# Substitutions in a minibinder against ATP synthase subunit delta

The target was ATP synthase subunit delta from Mycoplasmopsis gallinarum.

Target sequence: MYKQTNVDAYAIALFELAKEQNIIKNIHDILVVLMQNIKNDDSFITYLTSYESSKEDKYKYLDQIFNEFDFNNLLTNFFKVIVENNSARSIKTIIGAFLKLSNEHLKIRYGKITTAFELSEAKLNEIKTKLEEKYQFNIVLEHEIDPSLIAGFRIKIESLIIENSFNLTLDKIQNSIMKKEV

Starting minibinder sequence: EEEEEDEEDEEFDDIEDMIEFRKRRIKRKRREATKLLKEELRNNSFGNPELIRLMRELDEEEEELRR

Structure prediction before any mutation:
């Protein structure tokens, strides 16, 4: 990855304003959905980078997308500024940079649980809740199946420090799941 | 904590010193661009020529450092 200095300027500006207005979580949630849509369908960025449409038409398009859930027009104006500066090609990277900042602020961590067999959604949520209670993070947990596992579970959680996986007690969580606590 | 006004390239005997000088200049311009972005967003405005110029300068300086 690299150092795209103007990408960081966009992301930091949005983040600081969202922080001042106490809406980081709201902006985060909207941008997570937008990023998922962009990964599945590039028409948003393609339209905004197109030479065939005027900037005024692009601004109307942005107004229509964000009119229901934009706090003081912050996101709408954010994307309009990006279009005005001819930076629409970088929107995906800019959103990624913002989400890195918001994940850290909101204490969101990503983790992976690997098991030899399928787990129900209910059991996955139990594991997630126990981890969140133990470590005071909000965890997005992804499930993988590895049939080569002999028994049990393998859990890896990203942290502020790579070595912080030592703060996770597998035996304690495993025992909770096996006893069906609560 | 250190504040220096590093607006233009100077003669440098050492490539490491030149790179560090340019990195400091880029960092300063990024902070100014962030400030201008926040002002535009707060005021529901856009098209500030100073911001457009800063973004172009940042792109050019970053590309020069890749060498």
């Amino acid at each position: 990855m690299y150092k795209q200095t103007n990408v960081d300027a966009y992301a930091i500006a949005l983040f600081e304003l969202a922080k001042e207005q106490n809406i980081i979580k709201n902006i985060h949630d909207i941008l997570v959905v937008l990023m998922q849509n962009i990964k599945n369908d590039d028409s948003f960025i393609t339209y905004l980078t197109s030479y065939e449409s005027s900037k005024e038409d692009k601004y109307k398009y942005l107004d229509q997308i964000f009119n229901e859930f934009d706090f003081n027009n912050l996101l709408t104006n954010f994307f309009k500024v990006i279009v005005e500066n001819n930076s629409a090609r970088s929107i995906k990277t800019i959103i990624g940079a913002f989400l890195k900042l918001s994940n850290e602020h909101l204490k969101i961590r990503y983790g992976k649980i690997t098991t030899a067999f399928e787990l129900s959604e209910a059991k996955l949520n139990e594991i997630k809740t126990k981890l969140e209670e133990k470590y005071q993070f909000n965890i997005v947990l992804e499930h993988e199946i590895d049939p080569s596992l002999i028994a049990g579970f393998r859990i890896k959680i990203e942290s502020l420090i790579i070595e912080n996986s030592f703060n996770l007690t597998l035996d304690k969580i495993q025992n909770s799941i096996m006893k069906k606590e609560v | 904590e250190e504040e220096e006004e590093d607006e233009e390239d100077e003669e440098f005997d050492d490539i490491e010193d030149m790179i560090e000088f340019r990195k400091r200049r880029i960092k300063r311009k990024r902070r100014e661009a962030t400030k201008l972005l926040k002002e535009e967003l707060r005021n529901n405005s856009f098209g500030n020529p100073e911001l457009i110029r800063l973004m172009r300068e940042l792109d050019e300086e970053e590309e020069e450092l890749r060498r």

All structures and outcomes below were computed by structure prediction, and none was tested experimentally.

## L37G/S45A

The first design combined L37G with S45A. Leu37, in the binder's second helix, rested against target residues Ala9, Tyr10 and Ala13, while Ser45, in the following loop, only grazed the target's Val81.

Predicted binding was weaker, and no reliable bound arrangement emerged. Glycine removes the whole hydrophobic side chain and tends to destabilize helices, making L37G the likelier cause, although the two substitutions were not separated. The starting design remained the current lead.

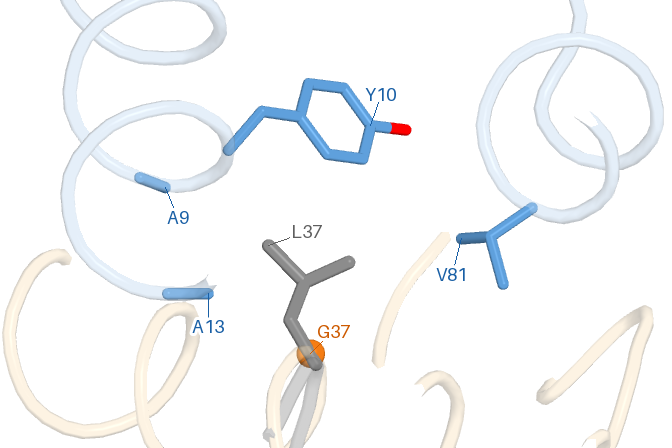
L37G is shown with target residues Ala9, Tyr10, Ala13 and Val81, with the old side chain in gray, the new one in orange and the target's residues in blue. These views use one predicted model apiece and draw its polar contacts as dashes; the text follows the consensus of the predictions, so the two can differ.

## N44Q/L51A

Binder Asn44, a loop residue, formed a hydrogen bond with target Asn77. Leu51, in the third helix, lightly touched the target's Val81 and Asn85. This design lengthened the former to glutamine and shortened the latter to alanine.

Computed binding went down, so neither substitution was kept. The binder could not be placed with confidence, leaving no new contacts to inspect. The longer amide may have been poorly positioned, or alanine may have weakened the binder's own packing.

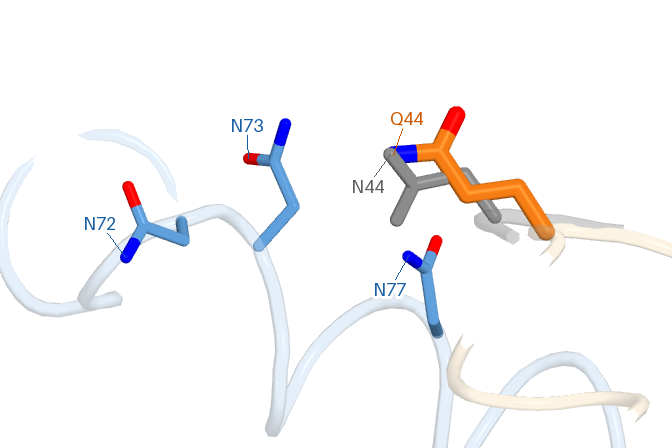
A close-up of N44Q includes target residues Asn72, Asn73 and Asn77.

## K38F/I52S

Lys38, in the binder's second helix, laid its hydrocarbon stem against target Ala13, Glu16 and Leu17 and formed salt bridges with Glu16 and Glu20. It was replaced by phenylalanine, while Ile52, a third-helix residue that brushed target Asn85, became serine.

Predicted binding was essentially unchanged, and the current lead stayed in place. Phe38 packed against Glu16 and Leu17 without the salt bridges, and Ser52 hydrogen-bonded to Asn85. Binder Leu41 also shifted from target Leu17 and Asn77 toward Ala13 and Leu14. Gains and losses may have cancelled, but the lysine's salt bridges appeared dispensable in this combination.

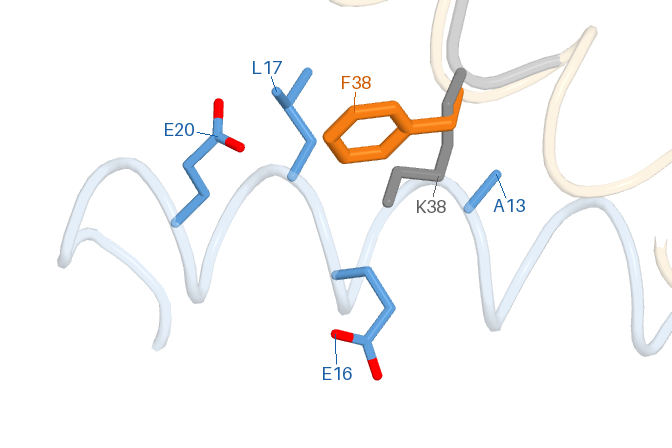
K38F is drawn with the target's Ala13, Glu16, Leu17 and Glu20.

## L37W/E62Q

Here tryptophan replaced binder Leu37, which contacted target Ala9, Tyr10 and Ala13. Glutamine replaced Glu62, a third-helix residue that packed against target Gln4 and Thr5 and hydrogen-bonded to their backbone.

The pair was expected to reduce affinity and was discarded. No dependable model of the complex was obtained. The bulky indole probably did not fit the space occupied by leucine, though removing the charge at position 62 could also have weakened its hydrogen bonds.

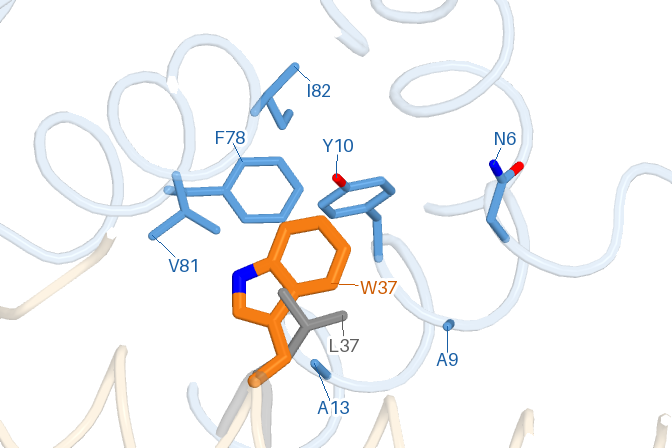
L37W, laid onto the earlier design's pose, appears with target residues Asn6, Ala9, Tyr10, Ala13, Phe78, Val81 and Ile82.

## L37F

This design changed only binder Leu37, placing phenylalanine at the position facing target Ala9, Tyr10 and Ala13.

The result was a predicted loss, again with no trustworthy placement of the binder, and leucine was retained. With no accompanying substitution, the effect could be assigned to position 37. Hydrophobicity alone was evidently insufficient: a rigid, flat ring probably could not settle against the target helix as a smaller aliphatic side chain did.

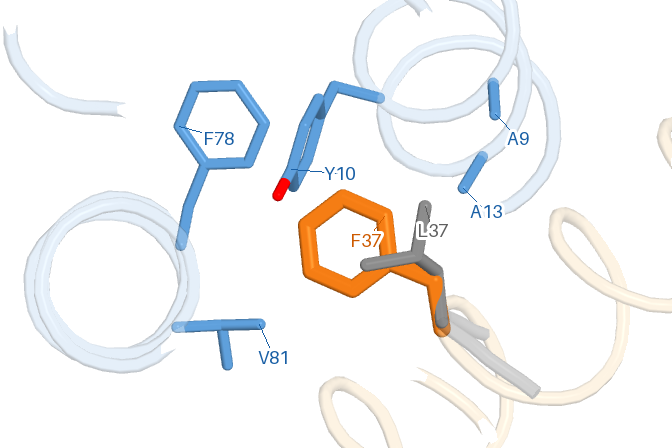
L37F is shown alongside target residues Ala9, Tyr10, Ala13, Phe78 and Val81.

## L41M

Binder Leu41, one helical turn beyond Leu37, packed against the target's Leu17, Asn77 and Phe78. It was replaced by methionine.

Predicted binding was much stronger, and this design became the current lead. Met41 kept those contacts, reached target Leu14 and Val81, and hydrogen-bonded to Asn77 through its backbone. Nearby, binder Leu37 gained contact with Val81, and binder Phe46 exchanged contact with target Tyr59 for Asn77. Methionine is longer than leucine, unbranched and flexible, which probably let it fill this hydrophobic pocket between target helices more completely. The hydrogen bond from binder Asn44 to Asn77 disappeared, suggesting that it was not essential.

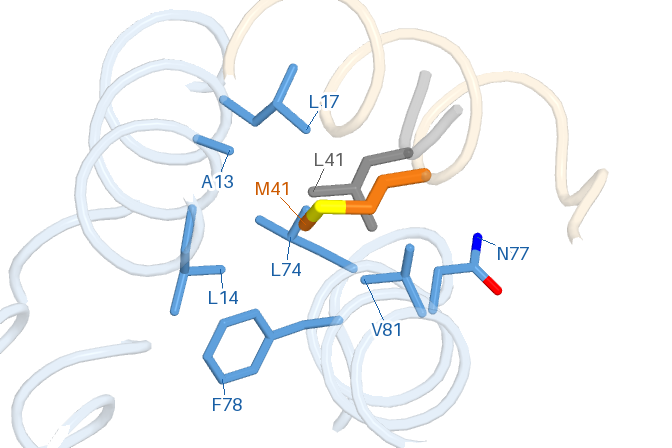
A close-up of L41M includes target residues Ala13, Leu14, Leu17, Leu74, Asn77, Phe78 and Val81.

## L37I/L58I

Two binder leucines became isoleucines. Leu37 now touched target Ala9, Tyr10, Ala13 and Val81, and Leu58, in the third helix, lay against target Thr5.

The pair was predicted to be tolerated but offered no advantage, so it was not carried forward. Ile37 preserved leucine's contacts, while Ile58 packed against Asn6 instead of Thr5. Binder Met41 traded Val81 for Leu74, and binder Arg30 lost contact with Thr5 and Ala9. Isoleucine has the same volume as leucine, which probably explains why position 37 accommodated it.

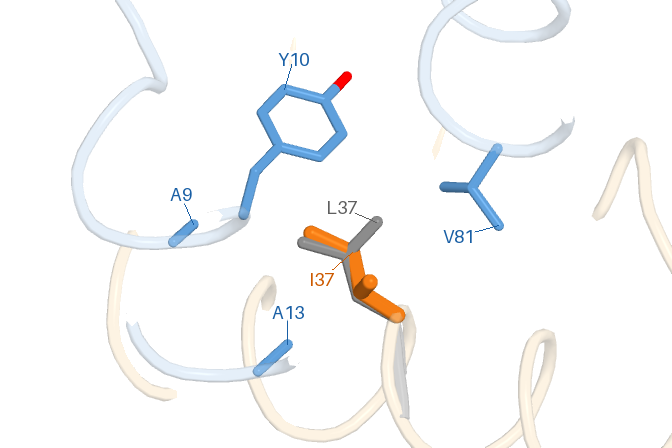
L37I is drawn with the target's Ala9, Tyr10, Ala13 and Val81.

## M41Y/E63I

Binder Met41, seated among target Leu14, Leu17, Asn77, Phe78 and Val81, became tyrosine. Glu63, a third-helix residue in marginal contact with target Tyr2, became isoleucine.

Computed binding fell, and the current lead kept both original residues. Tyr41 packed against Ala13, Leu14, Leu17, Leu74, Phe78 and Val81 and added a hydrogen bond to the backbone of Tyr10, whereas Ile63 made no stable contact. However, binder Leu37 lost Ala13 and Val81, and Phe46 lost Asn77. The ring may have made its own contacts at its neighbors' expense, although a contribution from E63I could not be excluded.

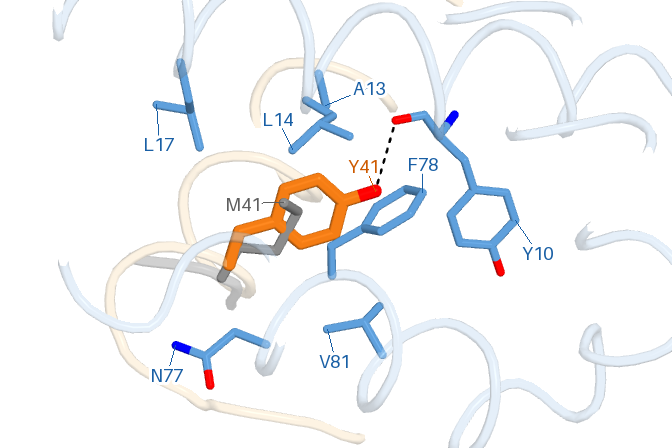
M41Y appears with target residues Tyr10, Ala13, Leu14, Leu17, Asn77, Phe78 and Val81.

## M55R/E63D

Both substitutions in this design lay in the binder's third helix. Arginine replaced Met55, which packed against target Asn6 and Tyr10, and aspartate replaced Glu63, which skimmed target Tyr2.

The combination was predicted to be severely damaging and was dropped. It gave no credible bound structure. Placing a long, charged side chain at a snug nonpolar contact was the more plausible cause, though aspartate also favors helices less than glutamate does.

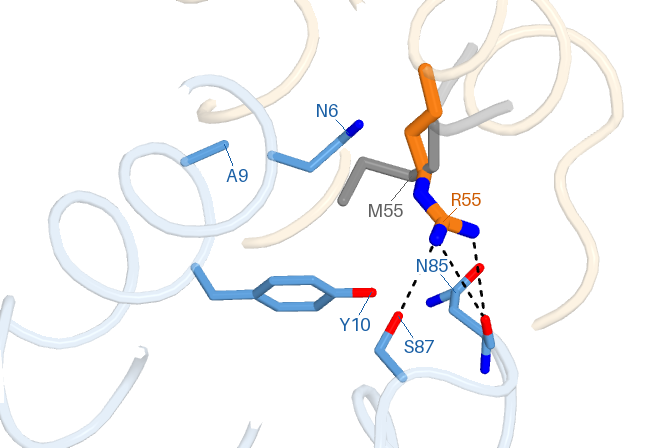
M55R is shown with target residues Asn6, Ala9, Tyr10, Asn85 and Ser87.

## L51E/L58A

Binder Leu51, in light contact with target Val81 and Asn85, was changed to glutamate. Leu58, which rested on target Thr5, was trimmed to alanine.

Predicted binding was far weaker, leaving the current lead unchanged. Glu51 gained a hydrogen bond to Asn85, but Ala58 had no lasting contact with the target. Binder Met41 also lost Leu14 while gaining Ala13, and Arg30 lost Ala9. The new hydrogen bond probably could not repay the loss of hydrophobic packing. Both designs that replaced Leu51 had fared poorly, hinting at a structural role, but each carried another substitution.

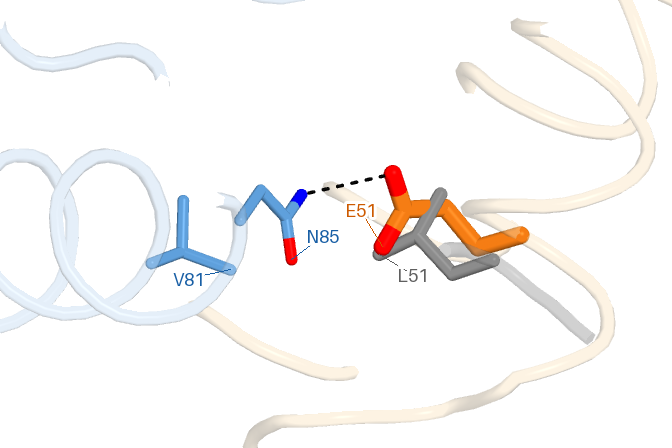
A close-up of L51E includes the target's Val81 and Asn85.

## M41G/E62H

Glycine replaced binder Met41, whose side chain contacted target Leu14, Leu17, Asn77, Phe78 and Val81. Histidine replaced Glu62, which packed against target Gln4 and Thr5 and hydrogen-bonded to Thr5.

A large predicted loss followed, and neither substitution was adopted. The binder's position on the target became uncertain. Glycine would have emptied the pocket and loosened the helix, which could account for the result, but histidine may also have disrupted the interaction with Thr5.

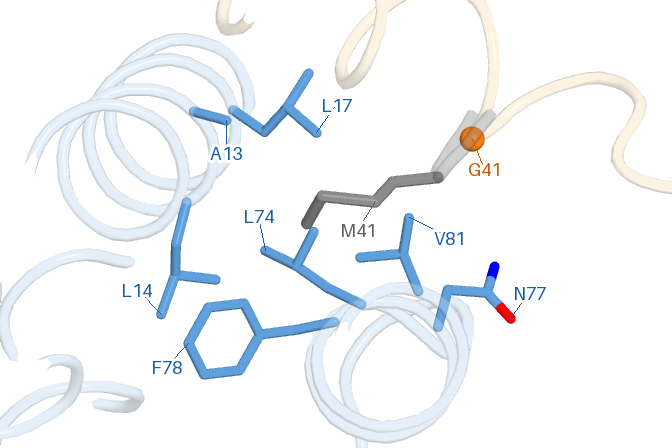
M41G, laid onto the earlier design's pose, is drawn with target residues Ala13, Leu14, Leu17, Leu74, Asn77, Phe78 and Val81.

## I52K/M55L

In the binder's third helix, Ile52 made only glancing contact with target Asn85, and Met55 packed against target Asn6 and Tyr10. They became lysine and leucine, respectively.

Together they were expected to enhance affinity, and this design, which retained L41M, became the current lead. Lys52 packed against target Glu84, formed a salt bridge with it and hydrogen-bonded to its backbone, although it also approached the like-charged target Lys55. Binder Leu55 packed against Asn6 and Asn85 and made a backbone hydrogen bond to Asn6. Charge pairing at position 52 and a compact hydrophobic fit at position 55 were both plausible contributors, and neither was tested alone.

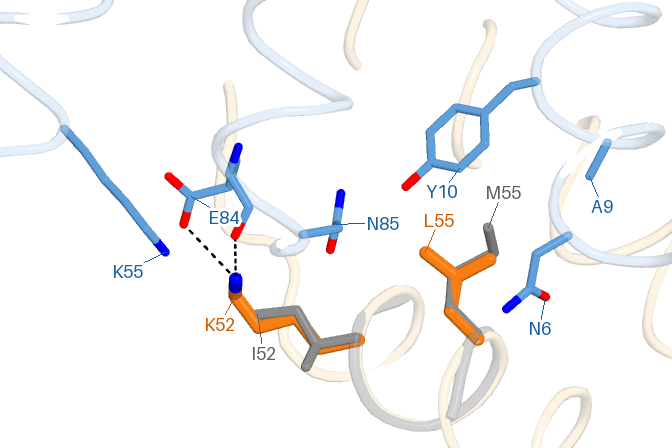
M55L and I52K are shown with target residues Asn6, Ala9, Tyr10, Lys55, Glu84 and Asn85.

## L37H

Histidine was introduced on its own at binder position 37, where leucine contacted target Ala9, Tyr10, Ala13 and Val81.

Computed binding dropped sharply, and the substitution was rejected. No convincing complex was modelled. Histidine combines a rigid ring with polar nitrogens that are costly to bury without hydrogen-bond partners. The result agreed with the earlier indications that this site preferred a medium-sized aliphatic side chain.

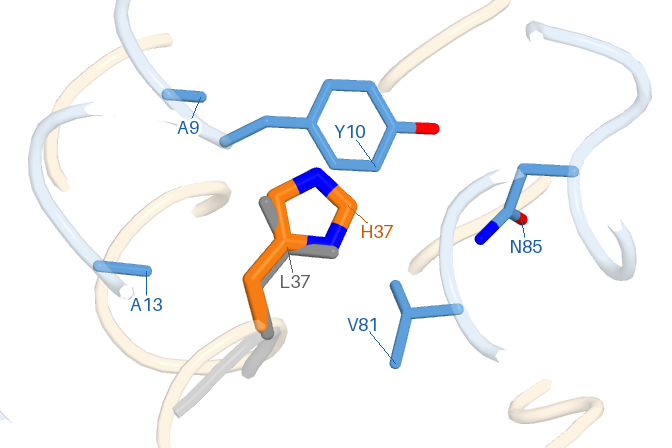
L37H appears with the target's Ala9, Tyr10, Ala13, Val81 and Asn85.

## E40D

Glu40, in the binder's second helix, made slight contact with target Val81. Aspartate kept its charge while shortening the side chain by one methylene group.

Predicted binding was weaker, so glutamate stayed. Asp40 still grazed Val81, and the contacts offered no explanation for the difference. One possibility was aspartate's lower helix propensity, which could matter immediately beside Met41.

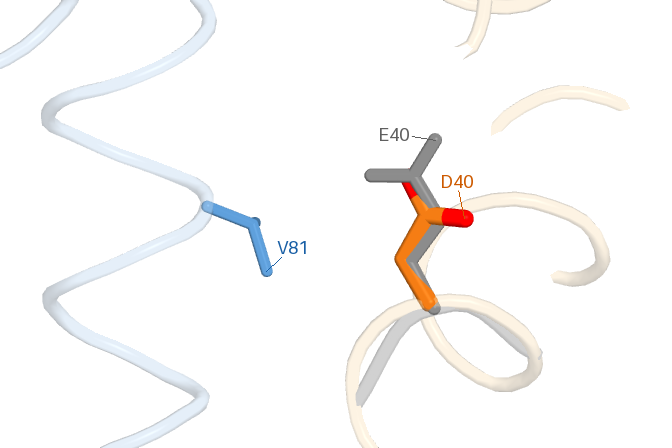
E40D is drawn with target residue Val81.

## L55I/D59M

Binder Leu55 packed against target Asn6 and Asn85, with a backbone hydrogen bond to Asn6, while Asp59, one turn along the third helix, touched target Lys3. They were replaced by isoleucine and methionine, respectively.

The pair was predicted to be disadvantageous and was not retained. Ile55 packed against Tyr10 and Asn85 but lost its interactions with Asn6. Met59 lost Lys3 and only brushed Asn6. Binder Arg30, Leu51 and Leu58 gained contacts, apparently without compensating. Branching close to the backbone at position 55, or the loss of a negative charge near Lys3, could have been responsible.

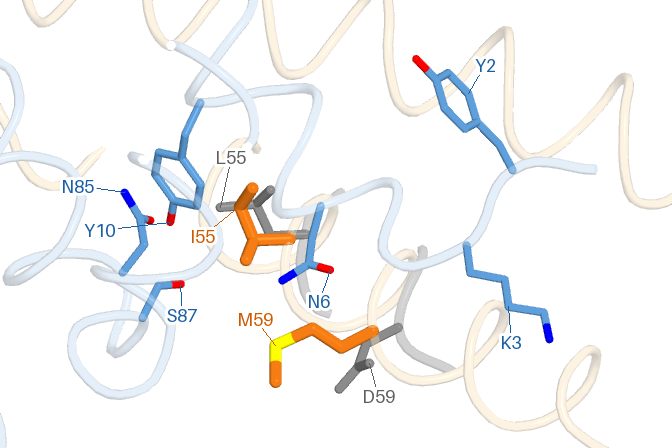
L55I and D59M are shown with target residues Tyr2, Lys3, Asn6, Tyr10, Asn85 and Ser87.

## L37I/R67Q

Isoleucine again replaced binder Leu37, which faced target Ala9, Tyr10, Ala13 and Val81. This time it was paired with glutamine in place of Arg67, the binder's C-terminal residue, which had no stable target contact.

The result was a predicted gain, and the design became the current lead. Ile37 kept the same partners, and Gln67 likewise made no steady contact. Elsewhere in the binder, Arg30 reached target Ile12, Thr34 hydrogen-bonded to the backbone of Ala9, and Met41 reached Leu74. The second helix may have seated more closely. Because L37I had been neutral alongside L58I in an earlier background, and R67Q was never tested alone, the gain could not be assigned to either substitution.

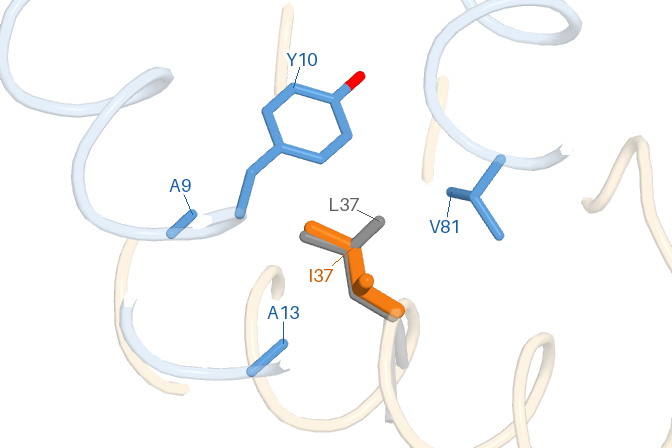
A close-up of L37I includes target residues Ala9, Tyr10, Ala13 and Val81.

## The final design

The best design overall carried L37I/L41M/I52K/M55L/R67Q. Its interface was modelled with confidence, and its predicted binding was much stronger than that of the starting design.

Final sequence: EEEEEDEEDEEFDDIEDMIEFRKRRIKRKRREATKLIKEEMRNNSFGNPELKRLLRELDEEEEELRQ

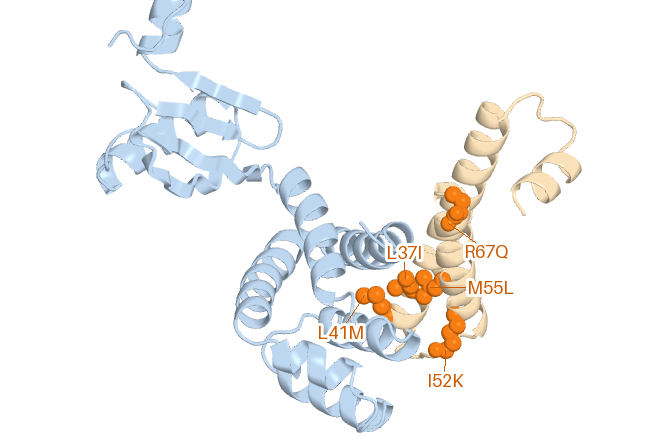
The whole final complex is shown with the target in pale blue, the binder in pale orange and the side chains that differ from the start as orange spheres.

## What the predictions favored

The predictions favored a closely fitted hydrophobic center on the binder's second helix. Position 41 did best with flexible methionine, reaching target Leu14, Leu17, Leu74 and Phe78, while designs with tyrosine or glycine there fared worse. Position 37 called for leucine or isoleucine against target Ala9, Tyr10, Ala13 and Val81. Phenylalanine and histidine each reduced predicted binding there, as did pairs containing tryptophan or glycine.

On the third helix, the favored combination was Lys52 beside target Glu84 and Leu55 against target Asn6 and Asn85. Paired substitutions gave more tentative support for keeping leucine at binder positions 51 and 58, keeping Asp59 and Glu62 near the target's N-terminus, and avoiding arginine at position 55. Binder Lys38 and Arg42 complemented the acidic edge formed by target Glu16 and Glu20, though Lys38 appeared replaceable, and position 40 favored glutamate over aspartate. Overall, the predictions argued against emptying or crowding the hydrophobic center, and against giving up packing for an extra hydrogen bond.